# Mutations in a nanobody against a SnoaL-like domain-containing protein

An arginine in a loop marks this site on the target, a SnoaL-like domain-containing protein from Actinomycetota. The rest of the site is mostly helix and strand, with a mix of hydrophobic and charged side chains. All structures and effects on binding described here were predicted by computation, and none was measured in a laboratory.

Target sequence: MASQNIEAIRACYAGFRDRDVEGILSGMHPDVEWVHPDGMAKYGLGGTKLGHAGIKEFLAHVPTVLGGMKLSPQEFIEQGDRVIVLGTREVTSRTGTTATLNFVHSWTMRDGRATRMEDIFDTVAFHELIES

Starting nanobody sequence: QVQLVETGGGLVQPGGSLRLSCAASGFIFSNNIIGWARQVPGKGLEWVSYIYDPDTIYYQDSVKGRFTISRDNAKSTVYLQMNSLKPEDTAVYYCATTDPLPGPDGNNESWGQGTQVTVSS

Folding the sequences together gives this model.
């Protein structure tokens, strides 16, 4: 039987696939922390964005930086209110160059909704793709 | 088919003002990011401002406090009020729309033909 937290997180990934912003937000507490590496600050995509408004700001800004993205979550590791997701993503630059890059998403959950998501990845590889 | 038609460009002196308009058709206007990018001579294309909803507005740092984006959903029109114009604001300004997420199929971007803004004394 799949856990409530893993089912909620899978629904968020389905929202990413389907470009369903409201579906993604429904999985998030209003005070959620949406966190990306400081190395992405150059592109306006680093640091902590707060709440549903912060997530919307982040998601709206991504297409100004990238030409496409397909997430492939592969492994879900749960302990208590934490879920670690390992996977790959096919990322396309605005000039059409595509690479497959690893990601780790660190989720913190409360009452079946996220209070924090942290995206952890090799920012050098990501910068090289964006700049290609 | 998505169509974006810009108006309002022209020649203006430093410190002056212009208002750009973008009439949009062929998509669900209220659900998309829409805004303005510019091609500055000798530089690449850069986003100036966009609006997703009333609470999700972006301004490039160099235009904050001088430019104001607004959106009239009933008229399917986005505006860029450009005040205190500087010579470095000289560019072709493009209206553009995109989805808020990059998808597996790429972005759903559409671009207008552009309108020239020239700030010169």
């Amino acid at each position: 039987m799949a856990s409530q937290n893993i089912e909620a997180i899978r629904a968020c990934y389905a929202g990413f696939r389907d470009r369903d912003v409201e579906g993604i937000l429904s999985g998030m507490h209003p005070d959620v922390e949406w966190v990306h590496p400081d190395g992405m600050a150059k592109y306006g995509l680093g640091g902590t964005k707060l709440g549903h408004a912060g997530i919307k700001e982040f998601l709206a800004h991504v297409p100004t930086v990238l030409g496409g993205m397909k997430l492939s979550p592969q492994e879900f590791i749960e302990q208590g209110d934490r879920v670690i997701v390992l996977g790959t993503r096919e990322v396309t630059s605005r000039t059409g160059t595509t690479a497959t890059l690893n990601f780790v998403h660190s989720w913190t959950m409360r009452d079946g909704r996220a209070t924090r998501m942290e995206d952890i990845f090799d920012t050098v590889a990501f910068h090289e793709l964006i700049e290609s | 088919q998505v169509q974006l038609v810009e108006t309002g460009g022209g020649l203006v002196q430093p410190g002056g003002s212009l208002r750009l308009s973008c009439a949009a058709s062929g998509f669900i206007f209220s659900n998309n990011i829409i805004g303005w990018a510019r091609q500055v001579p000798g530089k690449g294309l850069e986003w100036v401002s966009y609006i997703y909803d009333p609470d999700t507005i972006y301004y490039q740092d160099s235009v904050k406090g001088r430019f104001t984006i607004s959106r009239d959903n009933a008229k399917s029109t986005v505006y860029l009020q450009m005040n205190s114009l500087k010579p470095e604001d000289t560019a072709v300004y493009y209206c553009a729309t995109t989805d808020p997420l990059p998808g597996p199929d790429g972005n759903n971007e559409s671009w207008g033909q552009g309108t020239q803004v020239t700030v010169s004394s």

Residues are numbered sequentially along each chain, not by an antibody scheme. In the starting model, the binder's CDR2 lay along the target helix running from Lys56 to Thr64, while CDR3 reached the loop arginine, Arg19, and the target strand from Gly67 to Lys70. Every mutation was in the binder. Each variant was made from and compared with the current lead, initially the starting design.

1. The CDR3 mutation p.Asn107Gly was predicted to impair binding. The asparagine had hydrogen-bonded to the backbone of target Pro63, Leu66 and Gly67, whereas glycine only grazed target Arg19 and Gly67. Binder Leu101 and Pro102 each gained a backbone hydrogen bond, but these apparently did not make up for the loss.

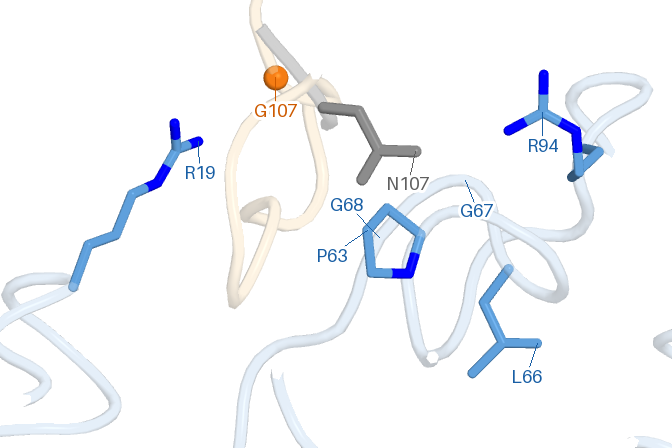
Close-up of p.Asn107Gly, with the old side chain in gray, the new residue in orange and target residues, including Arg19, Pro63, Leu66 and Gly67, in blue. Each close-up shows one of several predicted models, with close polar atoms joined by dashes; the description keeps to bonds found in a majority of the models.

2. With p.Pro102Leu and p.Asn108Leu in CDR3, computed binding went down sharply. Leu102 kept the proline's contacts with target Val62 and Gly68 and added Pro63, Leu66, Gly67 and Met69, while binder residue 108 only brushed target Arg19 in either form. Hydrogen bonds from binder Gly103 to target Met69 and from binder Asn107 to target Leu66 disappeared, so the wider packing may have come at the expense of the loop's fit.

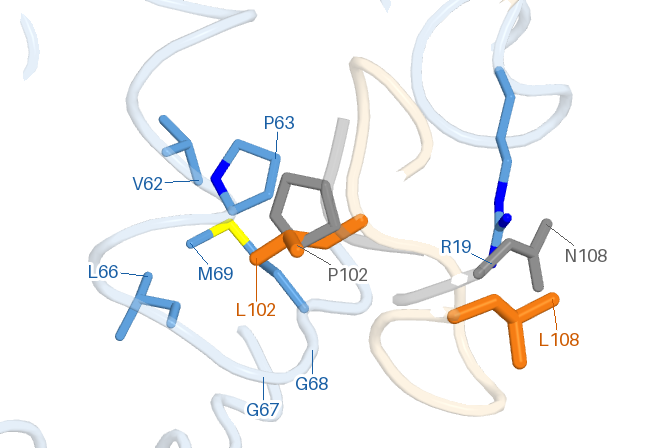
The mutations p.Pro102Leu and p.Asn108Leu beside target Arg19, Val62, Pro63 and Leu66 to Met69.

3. Pairing p.Ile33His in CDR1 with p.Pro104Ala in CDR3 was predicted to impair binding severely. The isoleucine had rested on target Ala60 and the proline on target Lys70. No reliable pose emerged for the variant. A polar ring may suit the small hydrophobic surface of an alanine poorly, but either mutation could have been responsible.

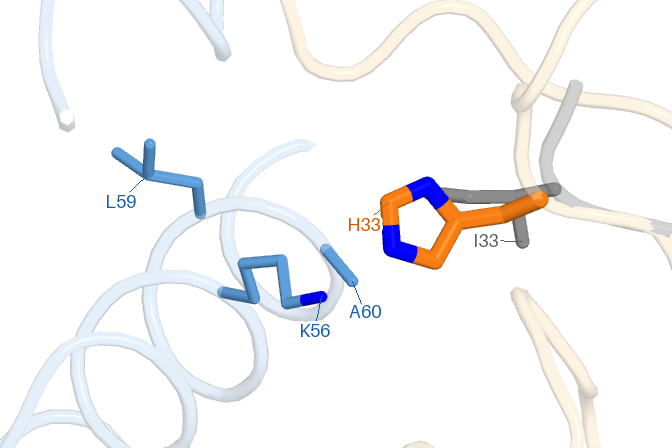
The p.Ile33His mutation laid onto the earlier design's pose, with target Lys56, Leu59 and Ala60.

4. Computed binding fell steeply with p.Tyr58Gln in CDR2. The tyrosine had packed against target His61, and glutamine instead formed a hydrogen bond with Glu57 on the same target helix. This suggests that aromatic packing was worth more here than a polar bond, which has to compete with water.

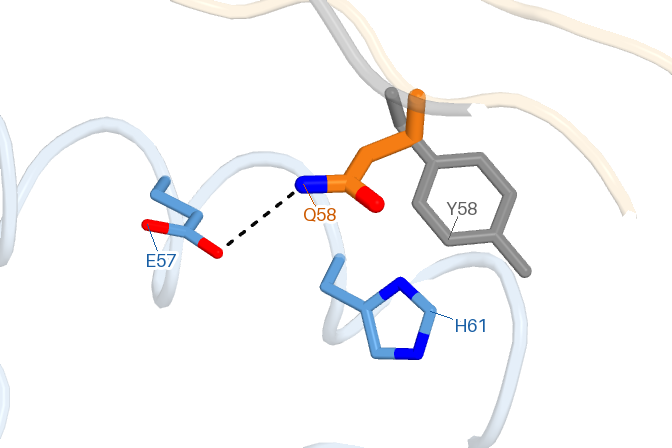
Close-up of p.Tyr58Gln with target Glu57 and His61.

5. A variant carrying p.Thr56Tyr in CDR2 and p.Gly106Tyr in CDR3 showed a large drop in computed binding. In the current lead, the threonine touched target Glu57 and the glycine's backbone hydrogen-bonded to target Arg19. Large rings may have crowded either position, although the variant could not be placed reliably enough to tell.

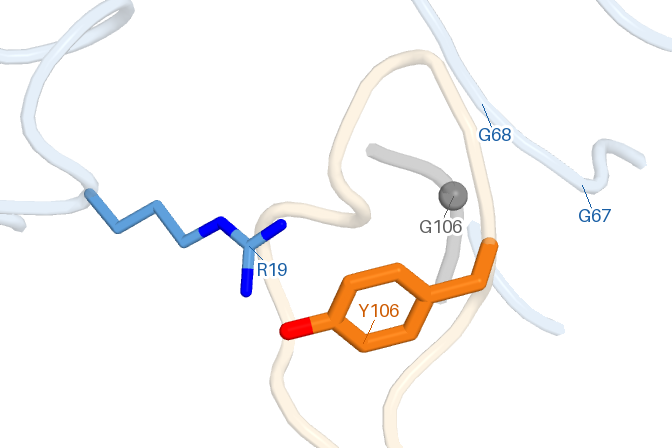
The p.Gly106Tyr mutation near target Arg19, Gly67 and Gly68.

6. Together, p.Leu101Pro and p.Gly106Pro in CDR3 were predicted to impair binding greatly. The leucine had lain against target Phe16, Arg19 and Leu59, and the glycine had bonded to that same arginine. Proline restricts the backbone and lacks an amide hydrogen, so either mutation might have reshaped the loop. The new pose was too uncertain to confirm this.

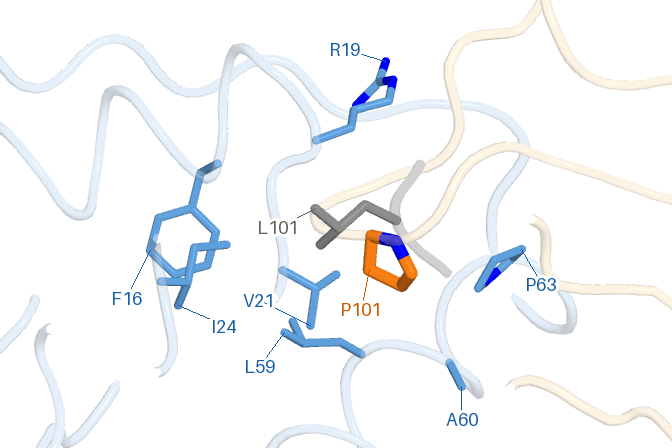
The p.Leu101Pro mutation among target Phe16, Arg19, Val21, Ile24 and Leu59.

7. Computed binding went down with p.Ile33Val in CDR1 and p.Pro104Ser in CDR3. Valine still met target Ala60 and serine still met target Lys70, so the contacts did not explain the decline. A smaller hydrophobic surface or a more flexible loop could have contributed.

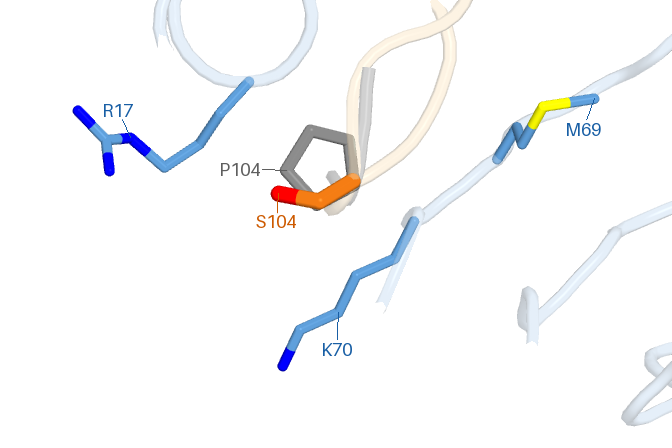
Close-up of p.Pro104Ser with target Arg17, Met69 and Lys70.

8. The combination of p.Tyr50Asn in CDR2 and p.Pro102Thr in CDR3 sent computed binding far down. The tyrosine had covered target Ala60, His61 and Thr64 and hydrogen-bonded to both the backbone and side chain of that histidine. The proline had sat against target Val62 and Gly68. Both mutations put polar residues at packing positions, a plausible cost, but there was no dependable pose to examine.

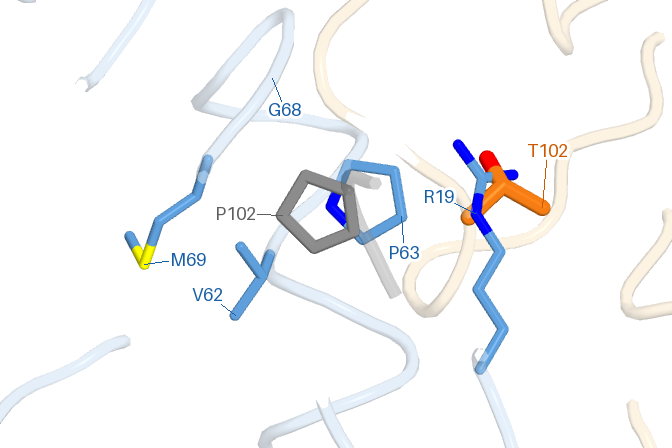
The p.Pro102Thr mutation laid onto the earlier design's pose, near target Val62, Pro63, Gly68 and Met69.

9. Introducing p.Tyr50Gln in CDR2 with p.Asn108Tyr in CDR3 was predicted to impair binding strongly. Glutamine can form hydrogen bonds but lacks the flat ring that binder Tyr50 laid on the target helix. Binder Asn108 had made only glancing contact with target Arg19, which makes the lost ring the likelier cause. However, the pose was uncertain and the two effects were not separated.

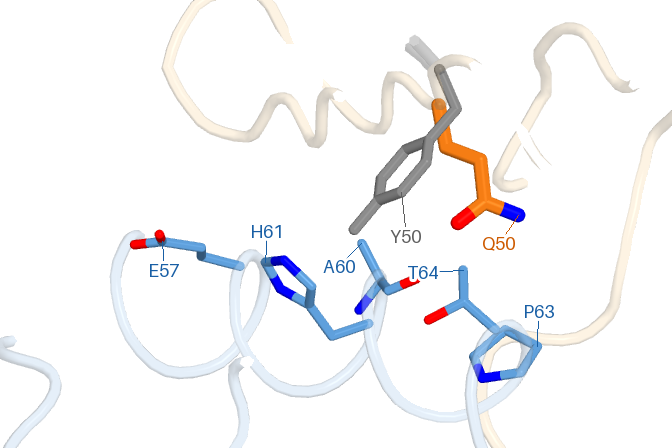
The p.Tyr50Gln mutation beside target Ala60, His61 and Thr64.

10. On its own, p.Pro102Leu lowered computed binding. Leucine again spread beyond target Val62 and Gly68 to their neighbours. Binder Leu101 and Asn107 gained hydrogen bonds to target Arg19, but binder Thr56, Asp99 and Pro100 lost packing contacts, as though the larger residue had shifted the interface. The drop was smaller than in variant 2, suggesting that p.Asn108Leu had added a cost there.

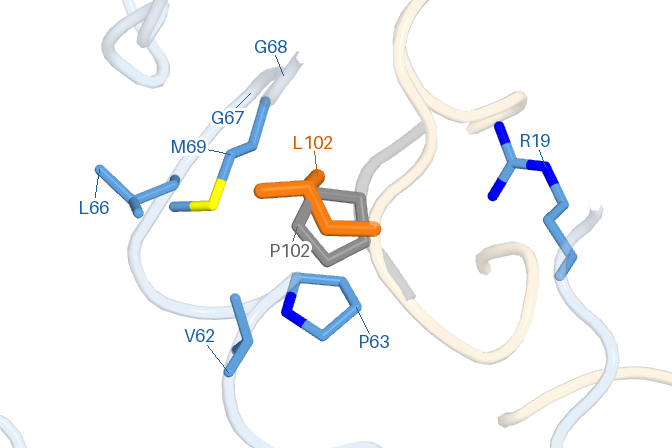
Close-up of p.Pro102Leu with target Arg19, Val62, Pro63 and Leu66 to Met69.

11. Computed binding dropped heavily with p.Tyr58Asp in CDR2 and p.Asn107Arg in CDR3. These removed the ring that met target His61 and the asparagine that bonded to the target backbone around Leu66. The variant's placement was unreliable, but single mutations at both positions had already been costly, so both may have contributed.

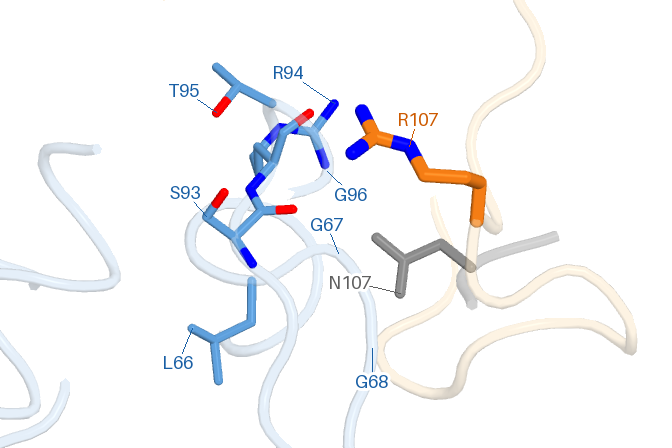
The p.Asn107Arg mutation laid onto the earlier design's pose, with target Leu66, Gly67, Gly68 and Arg94.

12. For p.Tyr50Asp in CDR2 with p.Gly106Pro in CDR3, the prediction was severely impaired binding. A short, charged side chain replaced the ring on target Ala60, His61 and Thr64, and a rigid residue replaced the glycine bonded to target Arg19. Without a trustworthy pose, the loss could not be assigned to either.

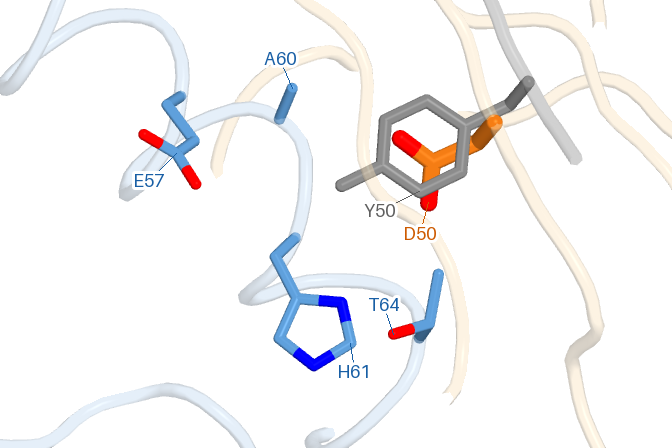
The p.Tyr50Asp mutation with target Glu57, Ala60, His61 and Thr64.

13. The single CDR3 mutation p.Gly106His brought computed binding down sharply. The backbone hydrogen bond to target Arg19 was lost, and histidine only skimmed that residue and target Gly67. Next door, binder Asn107 lost its packing and hydrogen bond with target Pro63. The loop may need glycine's small size or backbone freedom here, which would also fit the tyrosine and proline variants.

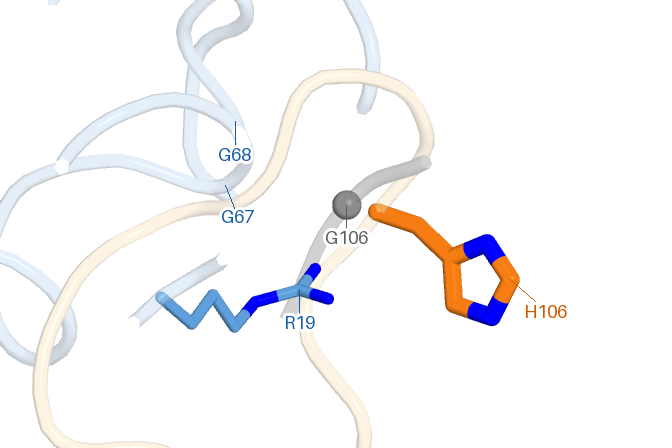
Close-up of p.Gly106His with target Arg19, Gly67 and Gly68.

14. With p.Phe29Ser in CDR1 and p.Gly103Asp in CDR3, computed binding went up. Binder residue 29 had no lasting target contact before or after. The glycine had made a backbone hydrogen bond with target Met69, whereas aspartate packed against target Arg19 and formed a salt bridge with it. Binder Leu101 gained a backbone bond to that arginine and contact with target Val21, and binder Ile33 reached target Pro63. In exchange, binder Gly106 lost its bond to the arginine and binder Asn107 let go of target Pro63. The new charge pair is a plausible cause of the gain, though neither mutation was tested alone. Both were carried forward as the current lead.

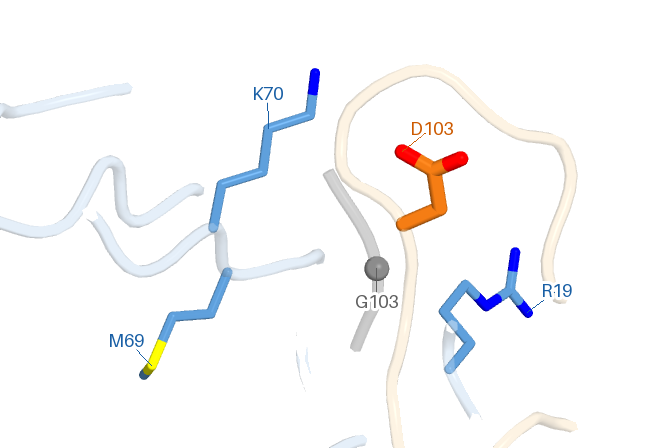
The p.Gly103Asp mutation with target Arg19, Met69 and Lys70.

15. Adding p.Thr98Val and p.Pro102Leu in CDR3 was predicted to impair binding greatly. Valine touched target Pro63 as threonine had, and leucine kept the proline's contacts, including a backbone bond to target Met69, while adding target Leu66. Binder Asn31 gained a hydrogen bond to target Arg19, but binder Leu101 lost its own. Binder Pro104 also left target Gly68, and binder Asp105 lost a salt bridge with target Lys70, suggesting a disturbance along the loop.

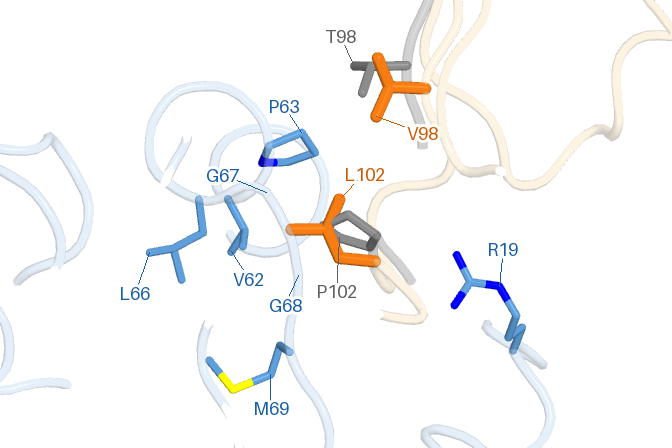
The mutations p.Pro102Leu and p.Thr98Val near target Arg19, Val62, Pro63 and Leu66 to Met69.

16. Computed binding went far down with p.Pro104Trp in CDR3. Tryptophan kept the proline's contacts with target Gly68, Met69 and Lys70 and extended to Glu90 and Val91. However, binder Leu101 lost contact with target Ile24, and the salt bridge from binder Asp105 to target Lys70 broke. The extra surface probably did not repay the loss of a compact, rigid residue.

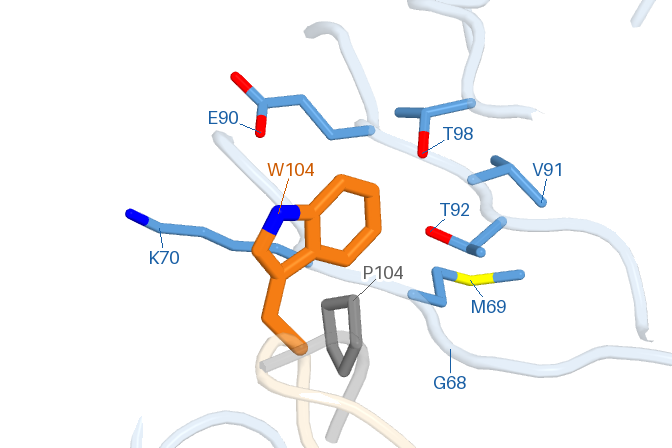
Close-up of p.Pro104Trp with target Gly68, Met69, Lys70, Glu90 and Val91.

17. Tried alone on the current lead, p.Pro102Leu was predicted to impair binding strongly. Leucine added contact with target Leu66 but lost the backbone hydrogen bond to target Met69. Binder Pro104 came away from target Gly68 and Met69, and binder Ile33 from target Pro63, although binder Thr56 gained contact with target Lys56. As in the other Leu102 variants, broader local packing seemed to cost contacts elsewhere.

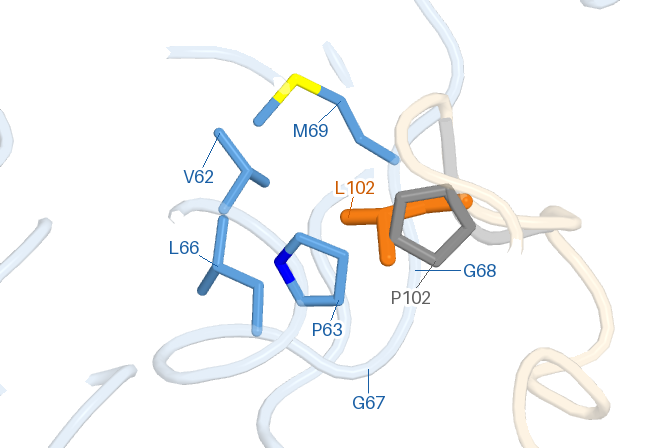
The p.Pro102Leu mutation beside target Val62, Pro63 and Leu66 to Met69.

18. The CDR3 mutation p.Pro100Met was predicted to improve binding. Proline had touched target Val21 and Leu59, and methionine kept both while reaching Lys56 and Ala60. Its long, flexible side chain probably filled this largely hydrophobic patch more fully. Binder Asn31 gained a hydrogen bond to the backbone of target Arg19, and binder Thr56 met target Lys56. Binder Tyr52 left target Ala60 and binder Asp105 lost its salt bridge, so neither contact appeared essential. The mutation was kept.

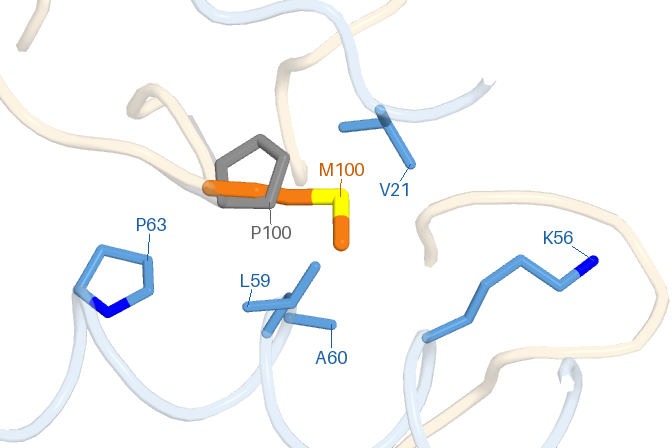
Close-up of p.Pro100Met with target Val21, Lys56, Leu59 and Ala60.

The best design overall was variant 18, carrying p.Phe29Ser, p.Pro100Met and p.Gly103Asp. Its computed binding was far above that of the starting design, and its interface was modelled with confidence.

Final nanobody sequence: QVQLVETGGGLVQPGGSLRLSCAASGFISSNNIIGWARQVPGKGLEWVSYIYDPDTIYYQDSVKGRFTISRDNAKSTVYLQMNSLKPEDTAVYYCATTDMLPDPDGNNESWGQGTQVTVSS

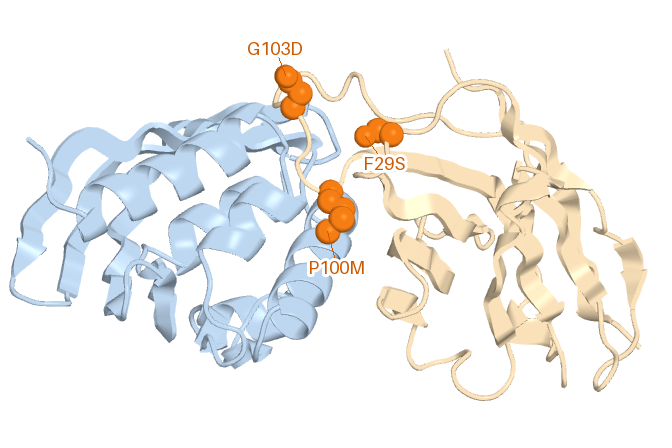
The whole final complex, with the target in pale blue, the binder in pale orange and the side chains that differ from the start as orange spheres.

Against this target, the predictions favored a CDR3 that combined hydrophobic packing with charge pairing. Binder Met100 and Leu101 supplied sizeable nonpolar side chains for the patch formed by target Phe16, Val21, Ile24 and Leu59. An acidic residue at binder position 103 paired with target Arg19, although its benefit was seen only alongside p.Phe29Ser. Binder Asp53 and Glu109 formed further salt bridges with target Lys56 and Arg94, but were never varied.

Along the target helix, the predictions favored aromatic rings against His61, from binder Tyr58 and probably Tyr50, which was changed only in pairs. Within CDR3 they favored keeping Pro102, Pro104, Gly106 and Asn107, which appeared to hold the loop against the target strand. The changes to avoid, on this computed evidence, were smaller polar residues in place of the two tyrosines, loss of the asparagine at binder position 107, and added bulk at positions 102, 104 or 106, even where the larger side chain touched more of the target.